Student: The target is a blue (type 1) copper domain-containing protein from Nitrososphaerota.

Target sequence: MVVVSEPTTIVEPEPEAEPEPEAEPEPEAEPEPEAEPEPEAETSPMTLTISIPKGVGVPGCEETNECYSPYEISVAVGTTVTWINDDIAAHTVTSGNFPEHDGLFDSSIFMSGETFEITFSDARTFDYYCFVHPWMAGTVNVE

Starting minibinder: QKQTYEFNHKGYSFLFEYDPKKKYNEVTIFHKGELYLYMYVPSDSSDPKKVEKFIKENFDRYIAR

In silico complex, binder last:
């Protein structure tokens, strides 16, 4: 065999001077899928019902906060809340504080036995009222 | 002193019964001679002309659907 000379290197390949291998290892891809599903704290998918009881179409229920029952609830984002009109009078579920309408939701008038529902996607507090019966108010806290 | 006031709007008739002793005053709404709805206004805003204006400005909110 001959030689050799390979000159070698002439190429001393300078070490790619920077190779940095992106040493970044990722993929820490991941590990965790998981995060462990935290126990849907509220057990999803959750639904809750609020009643508009019989007899709230006249003043009085606001003295004990019973115009919407429950008066105030706290739910997780993603919960569906259903109002059922158990009264004989027509009612609304209107976001805001009478007489204002903040535009976030409004059932319009719904009659005895009818329902209205919302799935809450924003974590915040919603006050609401009945537009035709100004004493009726309630609150949903979404957290 | 109790007083009553009436007005019409868009084919509906409104009977406003003002009683300064009550916290809320009733407005009875009729359509084609039939009772349609009872609604209420707080007595501290129960100047009849102001009530009429308020109801007319919010008329569509009192009508089902």
């Amino acid at each position: 065999m001959v030689v050799v000379s390979e000159p070698t290197t002439i190429v001393e390949p300078e070490p790619e001077a920077e190779p940095e291998p992106e040493a970044e290892p990722e993929p820490e891809a991941e590990p965790e899928p998981e995060a462990e599903p935290e126990p849907e704290a509220e057990t999803s998918p959750m639904t809750l019902t609020i009643s508009i009881p019989k007899g709230v179409g006249v003043p009085g229920c606001e003295e004990t906060n019973e115009c919407y029952s429950p008066y105030e609830i706290s739910v997780a984002v993603g919960t569906t809340v259903t109002w059922i009109n158990d009264d004989i009078a027509a009612h609304t579920v209107t976001s805001g504080n009478f007489p204002e309408h903040d535009g976030l939701f409004d059932s319009s008038i719904f009659m005895s036995g009818e329902t209205f529902e919302i799935t809450f996607s924003d974590a915040r507090t919603f006050d609401y009222y009945c537009f035709v019966h100004p004493w009726m108010a309630g609150t949903v806290n979404v957290e | 002193q109790k007083q009553t006031y009436e007005f019409n709007h868009k084919g509906y008739s409104f009977l406003f019964e003002y009683d300064p002793k009550k916290k809320y005053n009733e407005v009875t709404i009729f359509h084609k001679g039939e009772l349609y709805l009872y609604m209420y206004v707080p007595s501290d805003s129960s100047d009849p002309k102001k009530v009429e204006k308020f109801i007319k400005e919010n008329f569509d909110r009192y009508i089902a659907r």

Tutor: Every structure and outcome here comes from computer prediction, not from an assay.

Student: Is weaker binding expected with asparagine in place of the binder's Lys21?

Tutor: No, better binding is expected, and this becomes the best design so far. Neither loop residue steadily touches the target, but the binder shifts. Its Tyr36 meets target Met111, its Leu37 meets target Ile109, and its Tyr62 hydrogen-bonds to target His101, while its Arg61 leaves target Tyr129 and Phe131. Why the swap causes this shift is unclear.

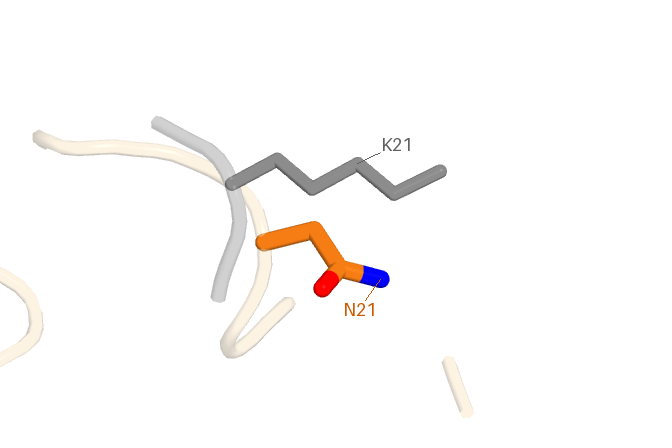
Asparagine in place of binder Lys21, with the old side chain gray and the new orange; target residues, blue in close-ups, are too distant to appear. The close-ups each come from a single predicted structure, whose polar contacts are dashed; only those that persist from model to model count as bonds in the text.

Student: Building on that, would asparagine in place of Leu37, phenylalanine in place of Met39 and glycine in place of Val41 hypothetically make binding worse or better?

Tutor: Far worse, by prediction, with no reliable placement on the target. Leu37 lay against target Ile109, Met39 against target Phe131 and Val132, and Val41 grazed target Pro134. Reshaping this hydrophobic strand probably spoils its fit, though no single swap can be blamed.

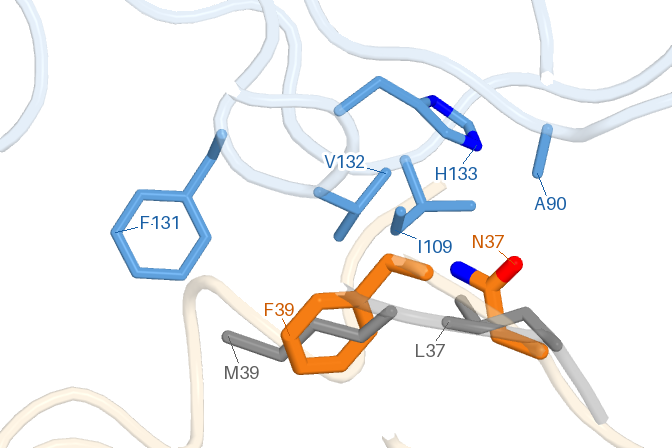
Phenylalanine and asparagine in place of binder Met39 and Leu37, overlaid on the earlier pose, near target Ile109, Phe131 and Val132.

Student: Would alanine in place of Arg65 disrupt binding?

Tutor: Yes, predicted binding is badly disrupted. The arginine rested on target Met111 and formed a salt bridge with target Glu114. Alanine, short and uncharged, does neither, which likely explains the drop. Binder Tyr36 also loses Met111.

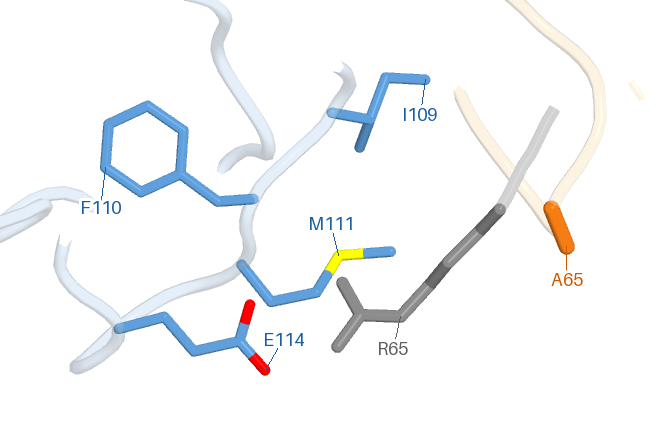
Alanine in place of binder Arg65, near target Ile109, Met111 and Glu114.

Student: Is glutamine in place of Ser45 predicted to strengthen or weaken binding?

Tutor: Neither; predicted binding stays about the same, so the mutant is set aside. Serine had no stable contact, and the longer glutamine only brushes target Phe98 and Pro99. Binder Arg65 picks up target Ile109, to no evident benefit.

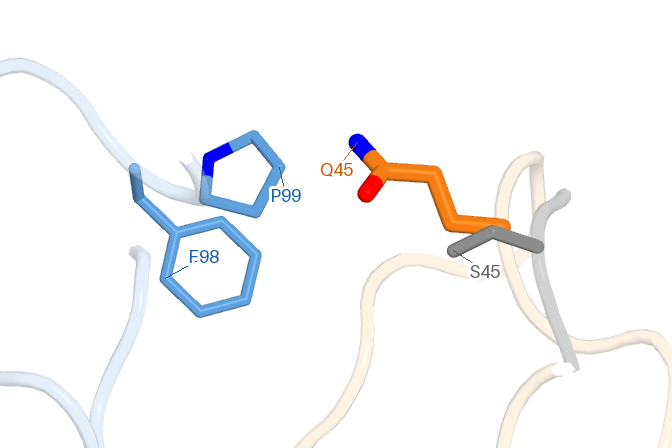
Glutamine in place of binder Ser45, near target Phe98 and Pro99.

Student: Is weaker binding expected with glutamate in place of Lys22, methionine in place of Val41 and glutamine in place of Ser45?

Tutor: No, better binding is expected, and all three carry forward. Where valine grazed target Pro134, methionine settles against target Phe98. Binder position 22 still makes no lasting contact, Gln45 brushes target Phe98 and Pro99, and binder Tyr36 loses target Met111. A flexible hydrophobic chain meeting an aromatic ring is a plausible gain, especially as glutamine alone changed little, but this mutant doesn't isolate it.

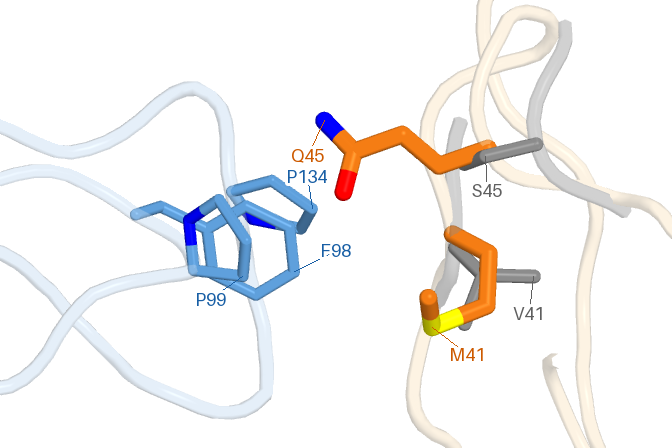
Glutamine and methionine in place of binder Ser45 and Val41, near target Phe98, Pro99 and Pro134.

Student: Hypothetically, would leucine in place of Lys23 and glutamate in place of Leu37 make binding worse or better?

Tutor: Much worse, the prediction says. Position 23 has no stable contact either way. Glu37 gives up leucine's hold on target Ile109 and only skims target Ala90, suggesting that a charge suits this nonpolar spot poorly. Binder Ile63 also loses target Phe131, although binder Tyr62 gains a hydrogen bond to target Asp106.

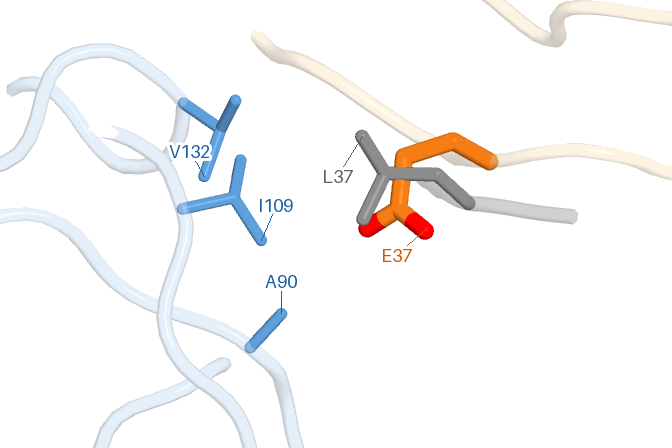
Glutamate in place of binder Leu37, near target Ala90, Ile109 and Val132.

Student: Would arginine in place of Glu26 disrupt binding?

Tutor: No, modelled binding looks undisturbed, and Glu26 stays. Neither side chain engages the target from this strand position, which may be why reversing the charge matters so little.

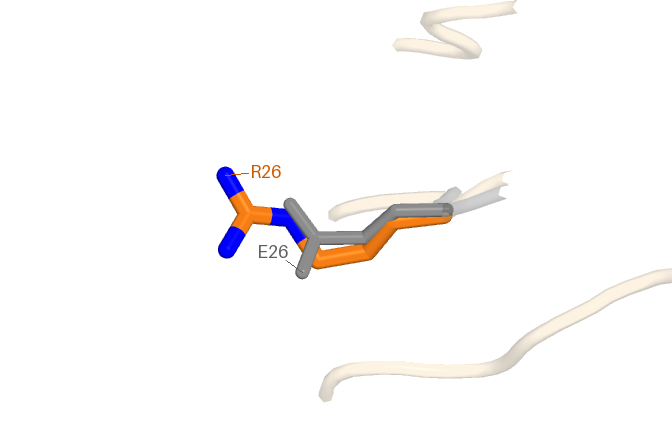
Arginine in place of binder Glu26, with no target residue close enough to show.

Student: Are isoleucine in place of Lys23 and histidine in place of Phe54 predicted to strengthen or weaken binding?

Tutor: They are predicted to weaken it greatly, leaving no trustworthy bound arrangement. Lys23 had no steady partner, whereas Phe54, on the binder's helix, nestled among target Phe98, Pro99 and Phe131. The smaller, more polar histidine is the likelier culprit, though the swaps come together.

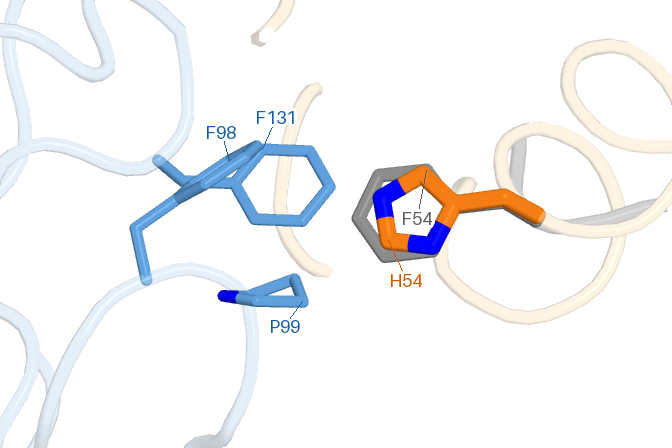
Histidine in place of binder Phe54, overlaid on the earlier pose, near target Phe98, Pro99 and Phe131.

Student: Is weaker binding expected with threonine in place of Gln45 and leucine in place of Asn58?

Tutor: Yes, far weaker binding is predicted. Threonine loses the light touch on target Phe98 and Pro99. On the helix, leucine only grazes target Phe131, where asparagine sat against it, and binder Met39 and Phe54 lose that ring too. Fit around Phe131 may matter more than added hydrophobicity.

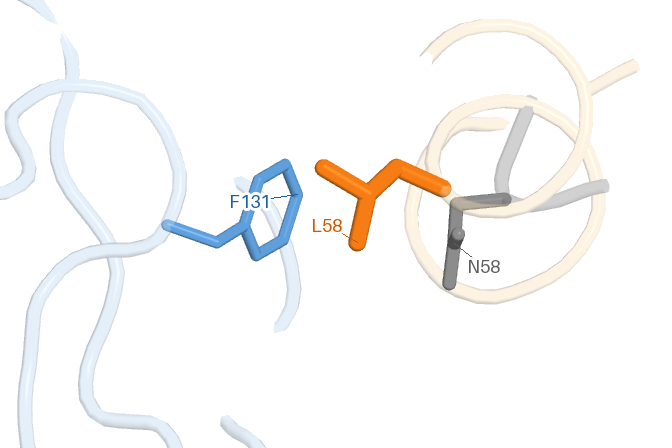
Leucine in place of binder Asn58, near target Phe131.

Student: Hypothetically, would aspartate in place of Asn21 and glutamate in place of Lys49 make binding worse or better?

Tutor: Neither, by prediction, so they aren't kept. These loop and helix positions lack stable target contacts before and after, so the added negative charge presumably has little to act on.

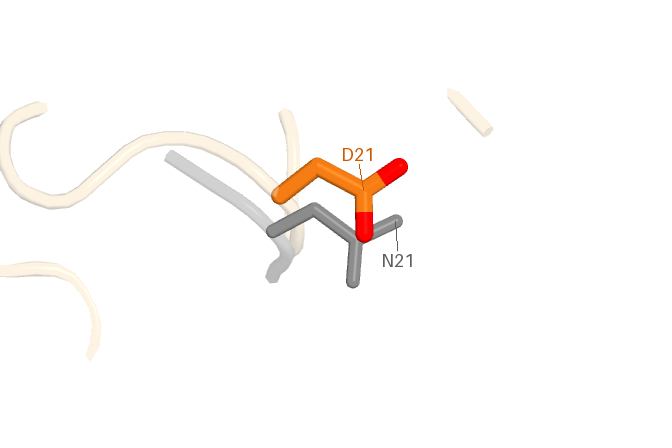
Aspartate in place of binder Asn21, with no target residue near enough to draw.

Student: Would isoleucine in place of Tyr24 and valine in place of Asn58 disrupt binding?

Tutor: Yes, severe disruption is predicted, and the binder can't be placed with confidence. Tyr24 reached from its strand to target Pro59, Pro134 and Trp135, and Asn58 met target Phe131. Isoleucine lacks the flat ring that suits prolines, and valine tends to sit poorly in helices, so either could contribute.

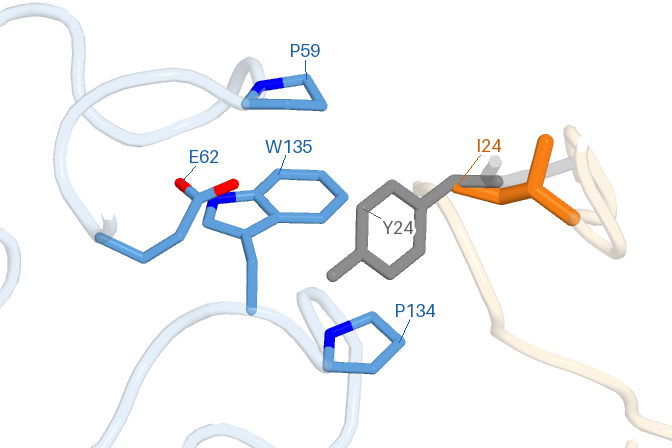
Isoleucine in place of binder Tyr24, overlaid on the earlier pose, near target Pro59, Pro134 and Trp135.

Student: Are isoleucine in place of Tyr40 and tryptophan in place of Arg65 predicted to strengthen or weaken binding?

Tutor: They are predicted to weaken it sharply, with no dependable complex. Tyr40 lay against target His133, Pro134 and Trp135, its backbone hydrogen-bonded to that of target Val132. In the best design so far, Arg65 touches target Ile109 and hydrogen-bonds to its backbone. Losing either anchor might be enough.

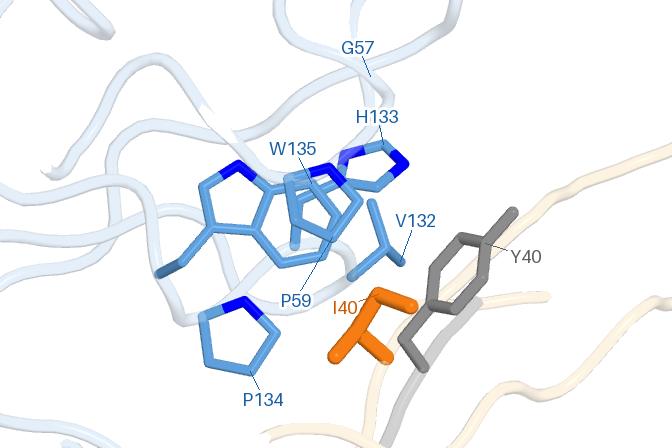
Isoleucine in place of binder Tyr40, near target Val132, His133, Pro134 and Trp135.

Student: Is weaker binding expected with histidine in place of Lys23, tryptophan in place of Met39 and leucine in place of Asn58?

Tutor: Yes, much weaker binding is expected, and no convincing pose emerges. Lys23 had no lasting contact, but Met39 fitted against target Phe131 and Val132, where tryptophan may be too bulky. Asn58 also met Phe131, and leucine there featured in an earlier large loss, so the cause remains uncertain.

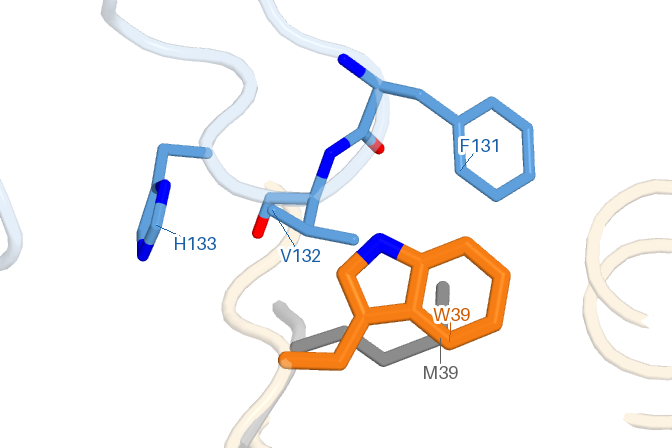
Tryptophan in place of binder Met39, overlaid on the earlier pose, near target Phe131, Val132 and His133.

Student: Hypothetically, would lysine in place of His31 make binding worse or better?

Tutor: Neither; expected binding is comparable, and His31 remains. This strand position makes no regular contact with the target as either residue, which probably explains its tolerance.

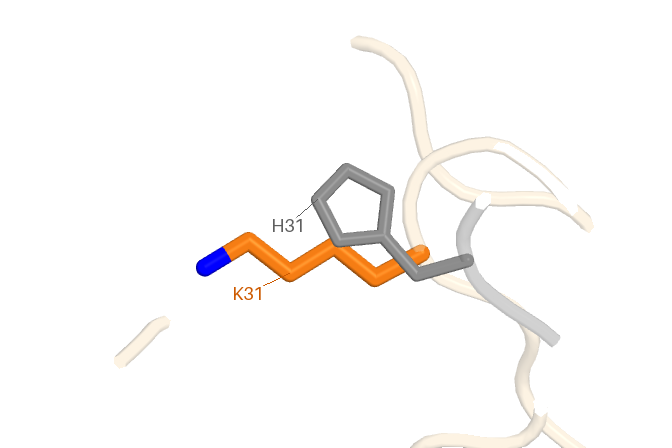
Lysine in place of binder His31, with no target residue within drawing range.

Student: Would phenylalanine in place of His9 and lysine in place of Tyr36 disrupt binding?

Tutor: No, they enhance predicted binding, and both join the best design so far. Neither strand position steadily touches the target before or after, so the effect seems indirect. Binder Arg61 gains a salt bridge with target Asp106. Binder Tyr62 trades target Thr94 and His101 for contact with Thr92 and a hydrogen bond to Asp106, while binder Ile63 loses target Phe131. Better pairing with that aspartate may be the benefit, but neither swap can take the credit alone.

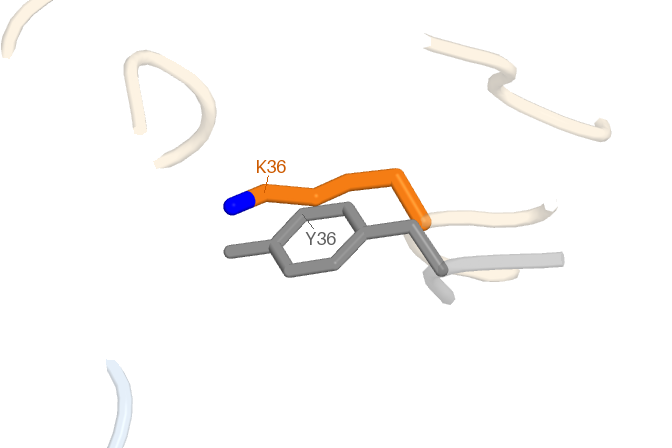
Lysine in place of binder Tyr36, with no target residue close enough to appear.

Student: Are tyrosine in place of Met41 and methionine in place of Phe54 predicted to strengthen or weaken binding?

Tutor: They are predicted to weaken it substantially. Tyr41 keeps the contact with target Phe98, but Met54 retains only target Pro99, losing Phe98 and Phe131. Binder Gln45 also slips off Pro99, while binder Leu37 regains target Ile109. This again suggests that position 54 needs a hydrophobic ring to bridge the target's two phenylalanines, though tyrosine may share the blame.

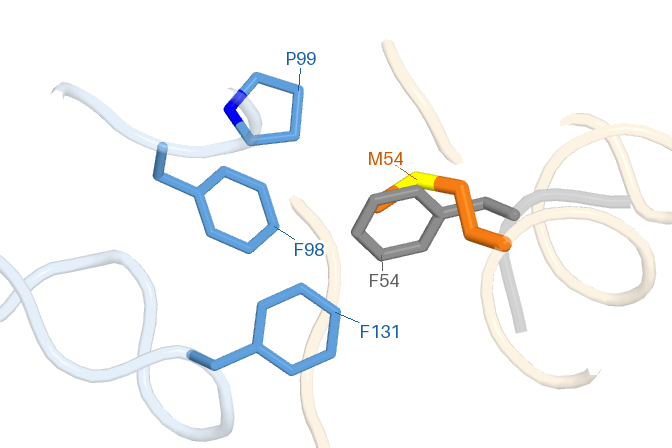
Methionine in place of binder Phe54, near target Phe98, Pro99 and Phe131.

Student: Is weaker binding expected with valine in place of Tyr24, lysine in place of Met39 and phenylalanine in place of Pro42?

Tutor: Yes, far weaker binding is predicted, without any credible bound pose. Tyr24 covered target Pro59, Pro134 and Trp135, Met39 met target Phe131 and Val132, and Pro42 touched target Phe98 and Pro134. The mutant removes a ring, puts charge at a hydrophobic contact and adds bulk, any of which could hurt.

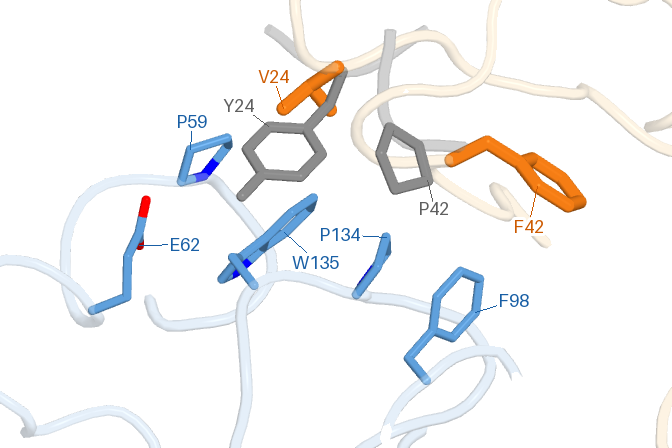
Valine and phenylalanine in place of binder Tyr24 and Pro42, overlaid on the earlier pose, near target Pro59, Phe98, Pro134 and Trp135.

Student: Hypothetically, would leucine in place of Tyr40 make binding worse or better?

Tutor: Far worse, by prediction; this swap alone leaves the binder's placement in doubt. Leucine could in principle make the same backbone hydrogen bond to target Val132, so the missing ingredient is probably tyrosine's broad side chain against target His133, Pro134 and Trp135. The earlier mutant with isoleucine here fits that reading.

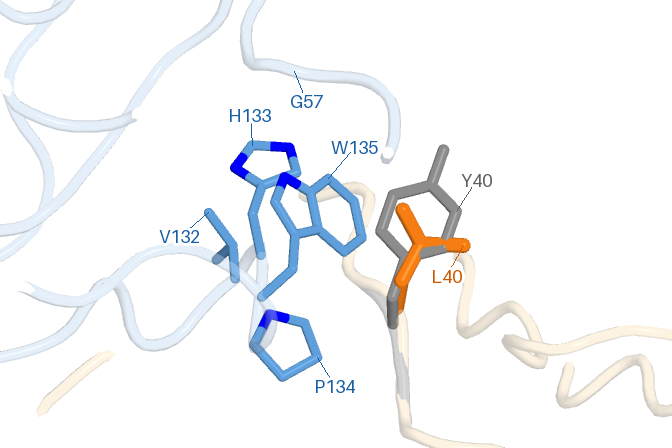
Leucine in place of binder Tyr40, near target Val132, His133, Pro134 and Trp135.

Student: Would leucine in place of Met39 disrupt binding?

Tutor: Yes, predicted binding is weaker, so methionine stays. Both residues lie against target Phe131 and Val132, so the contacts don't explain the difference. Perhaps a slender, unbranched, uncharged chain fits best, which would agree with the larger losses in mutants carrying phenylalanine, tryptophan or lysine here.

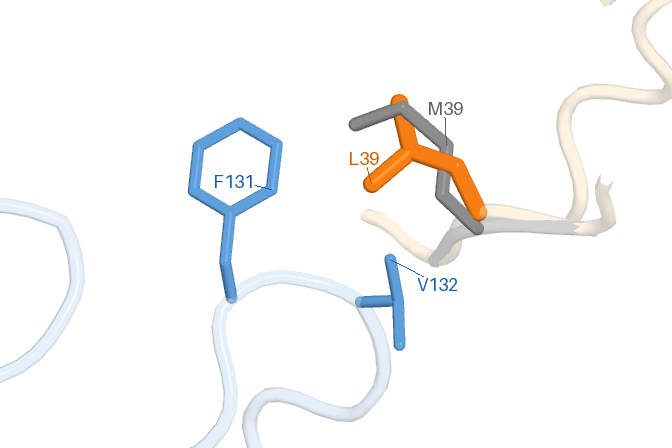
Leucine in place of binder Met39, near target Phe131 and Val132.

Student: Which design is best overall?

Tutor: The one that adds Phe9, Asn21, Glu22, Lys36, Met41 and Gln45 to the starting design. It is predicted to bind far better than the start, with a confidently modelled interface.

Its sequence is: QKQTYEFNFKGYSFLFEYDPNEKYNEVTIFHKGELKLYMYMPSDQSDPKKVEKFIKENFDRYIAR

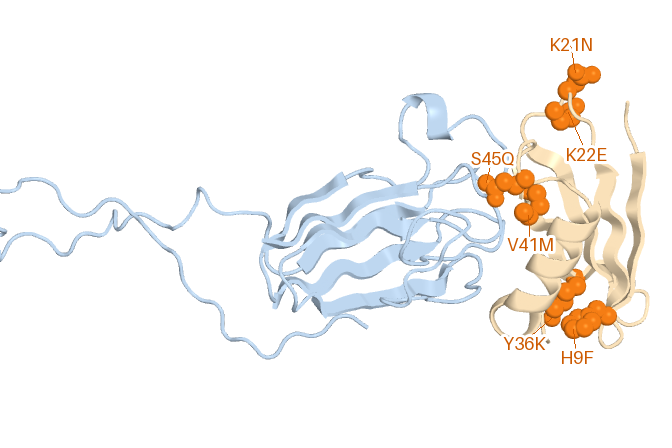
The whole final complex, with the target pale blue, the binder pale orange and side chains that differ from the start as orange spheres.

Student: So what does this target want from a binder?

Tutor: The predictions favor a closely fitted hydrophobic surface against the target's ring-rich loops. At its center is binder Tyr40, pairing its backbone with target Val132 and laying its ring against target His133, Pro134 and Trp135. Beside it, they favor aromatic Tyr24 over target Pro59, Pro134 and Trp135, flexible Met39 on target Phe131 and Val132, and Met41 and compact Pro42 on target Phe98. From the binder's helix, Phe54 spans target Phe98, Pro99 and Phe131, with Asn58 also on Phe131.

Around that core, the favored design has polar partners: binder Arg61 and Tyr62 engage target Asp106, binder Lys23 forms a salt bridge with target Glu63, and binder Gln45 rests on target Pro99. The predictions also favor keeping binder Arg65 and probably Leu37, although neither is among the final contacts.

They disfavor trading the binder's rings at 24, 40 and 54 for smaller or aliphatic side chains, putting branching, bulk or charge at 39, and placing branched hydrophobic residues at 58. Single swaps support the advice at 39, 40 and 65; the rest is inferred from combined mutants and contacts. Swaps away from the interface often leave predicted binding unchanged, but some improve it, apparently by resettling contacts elsewhere.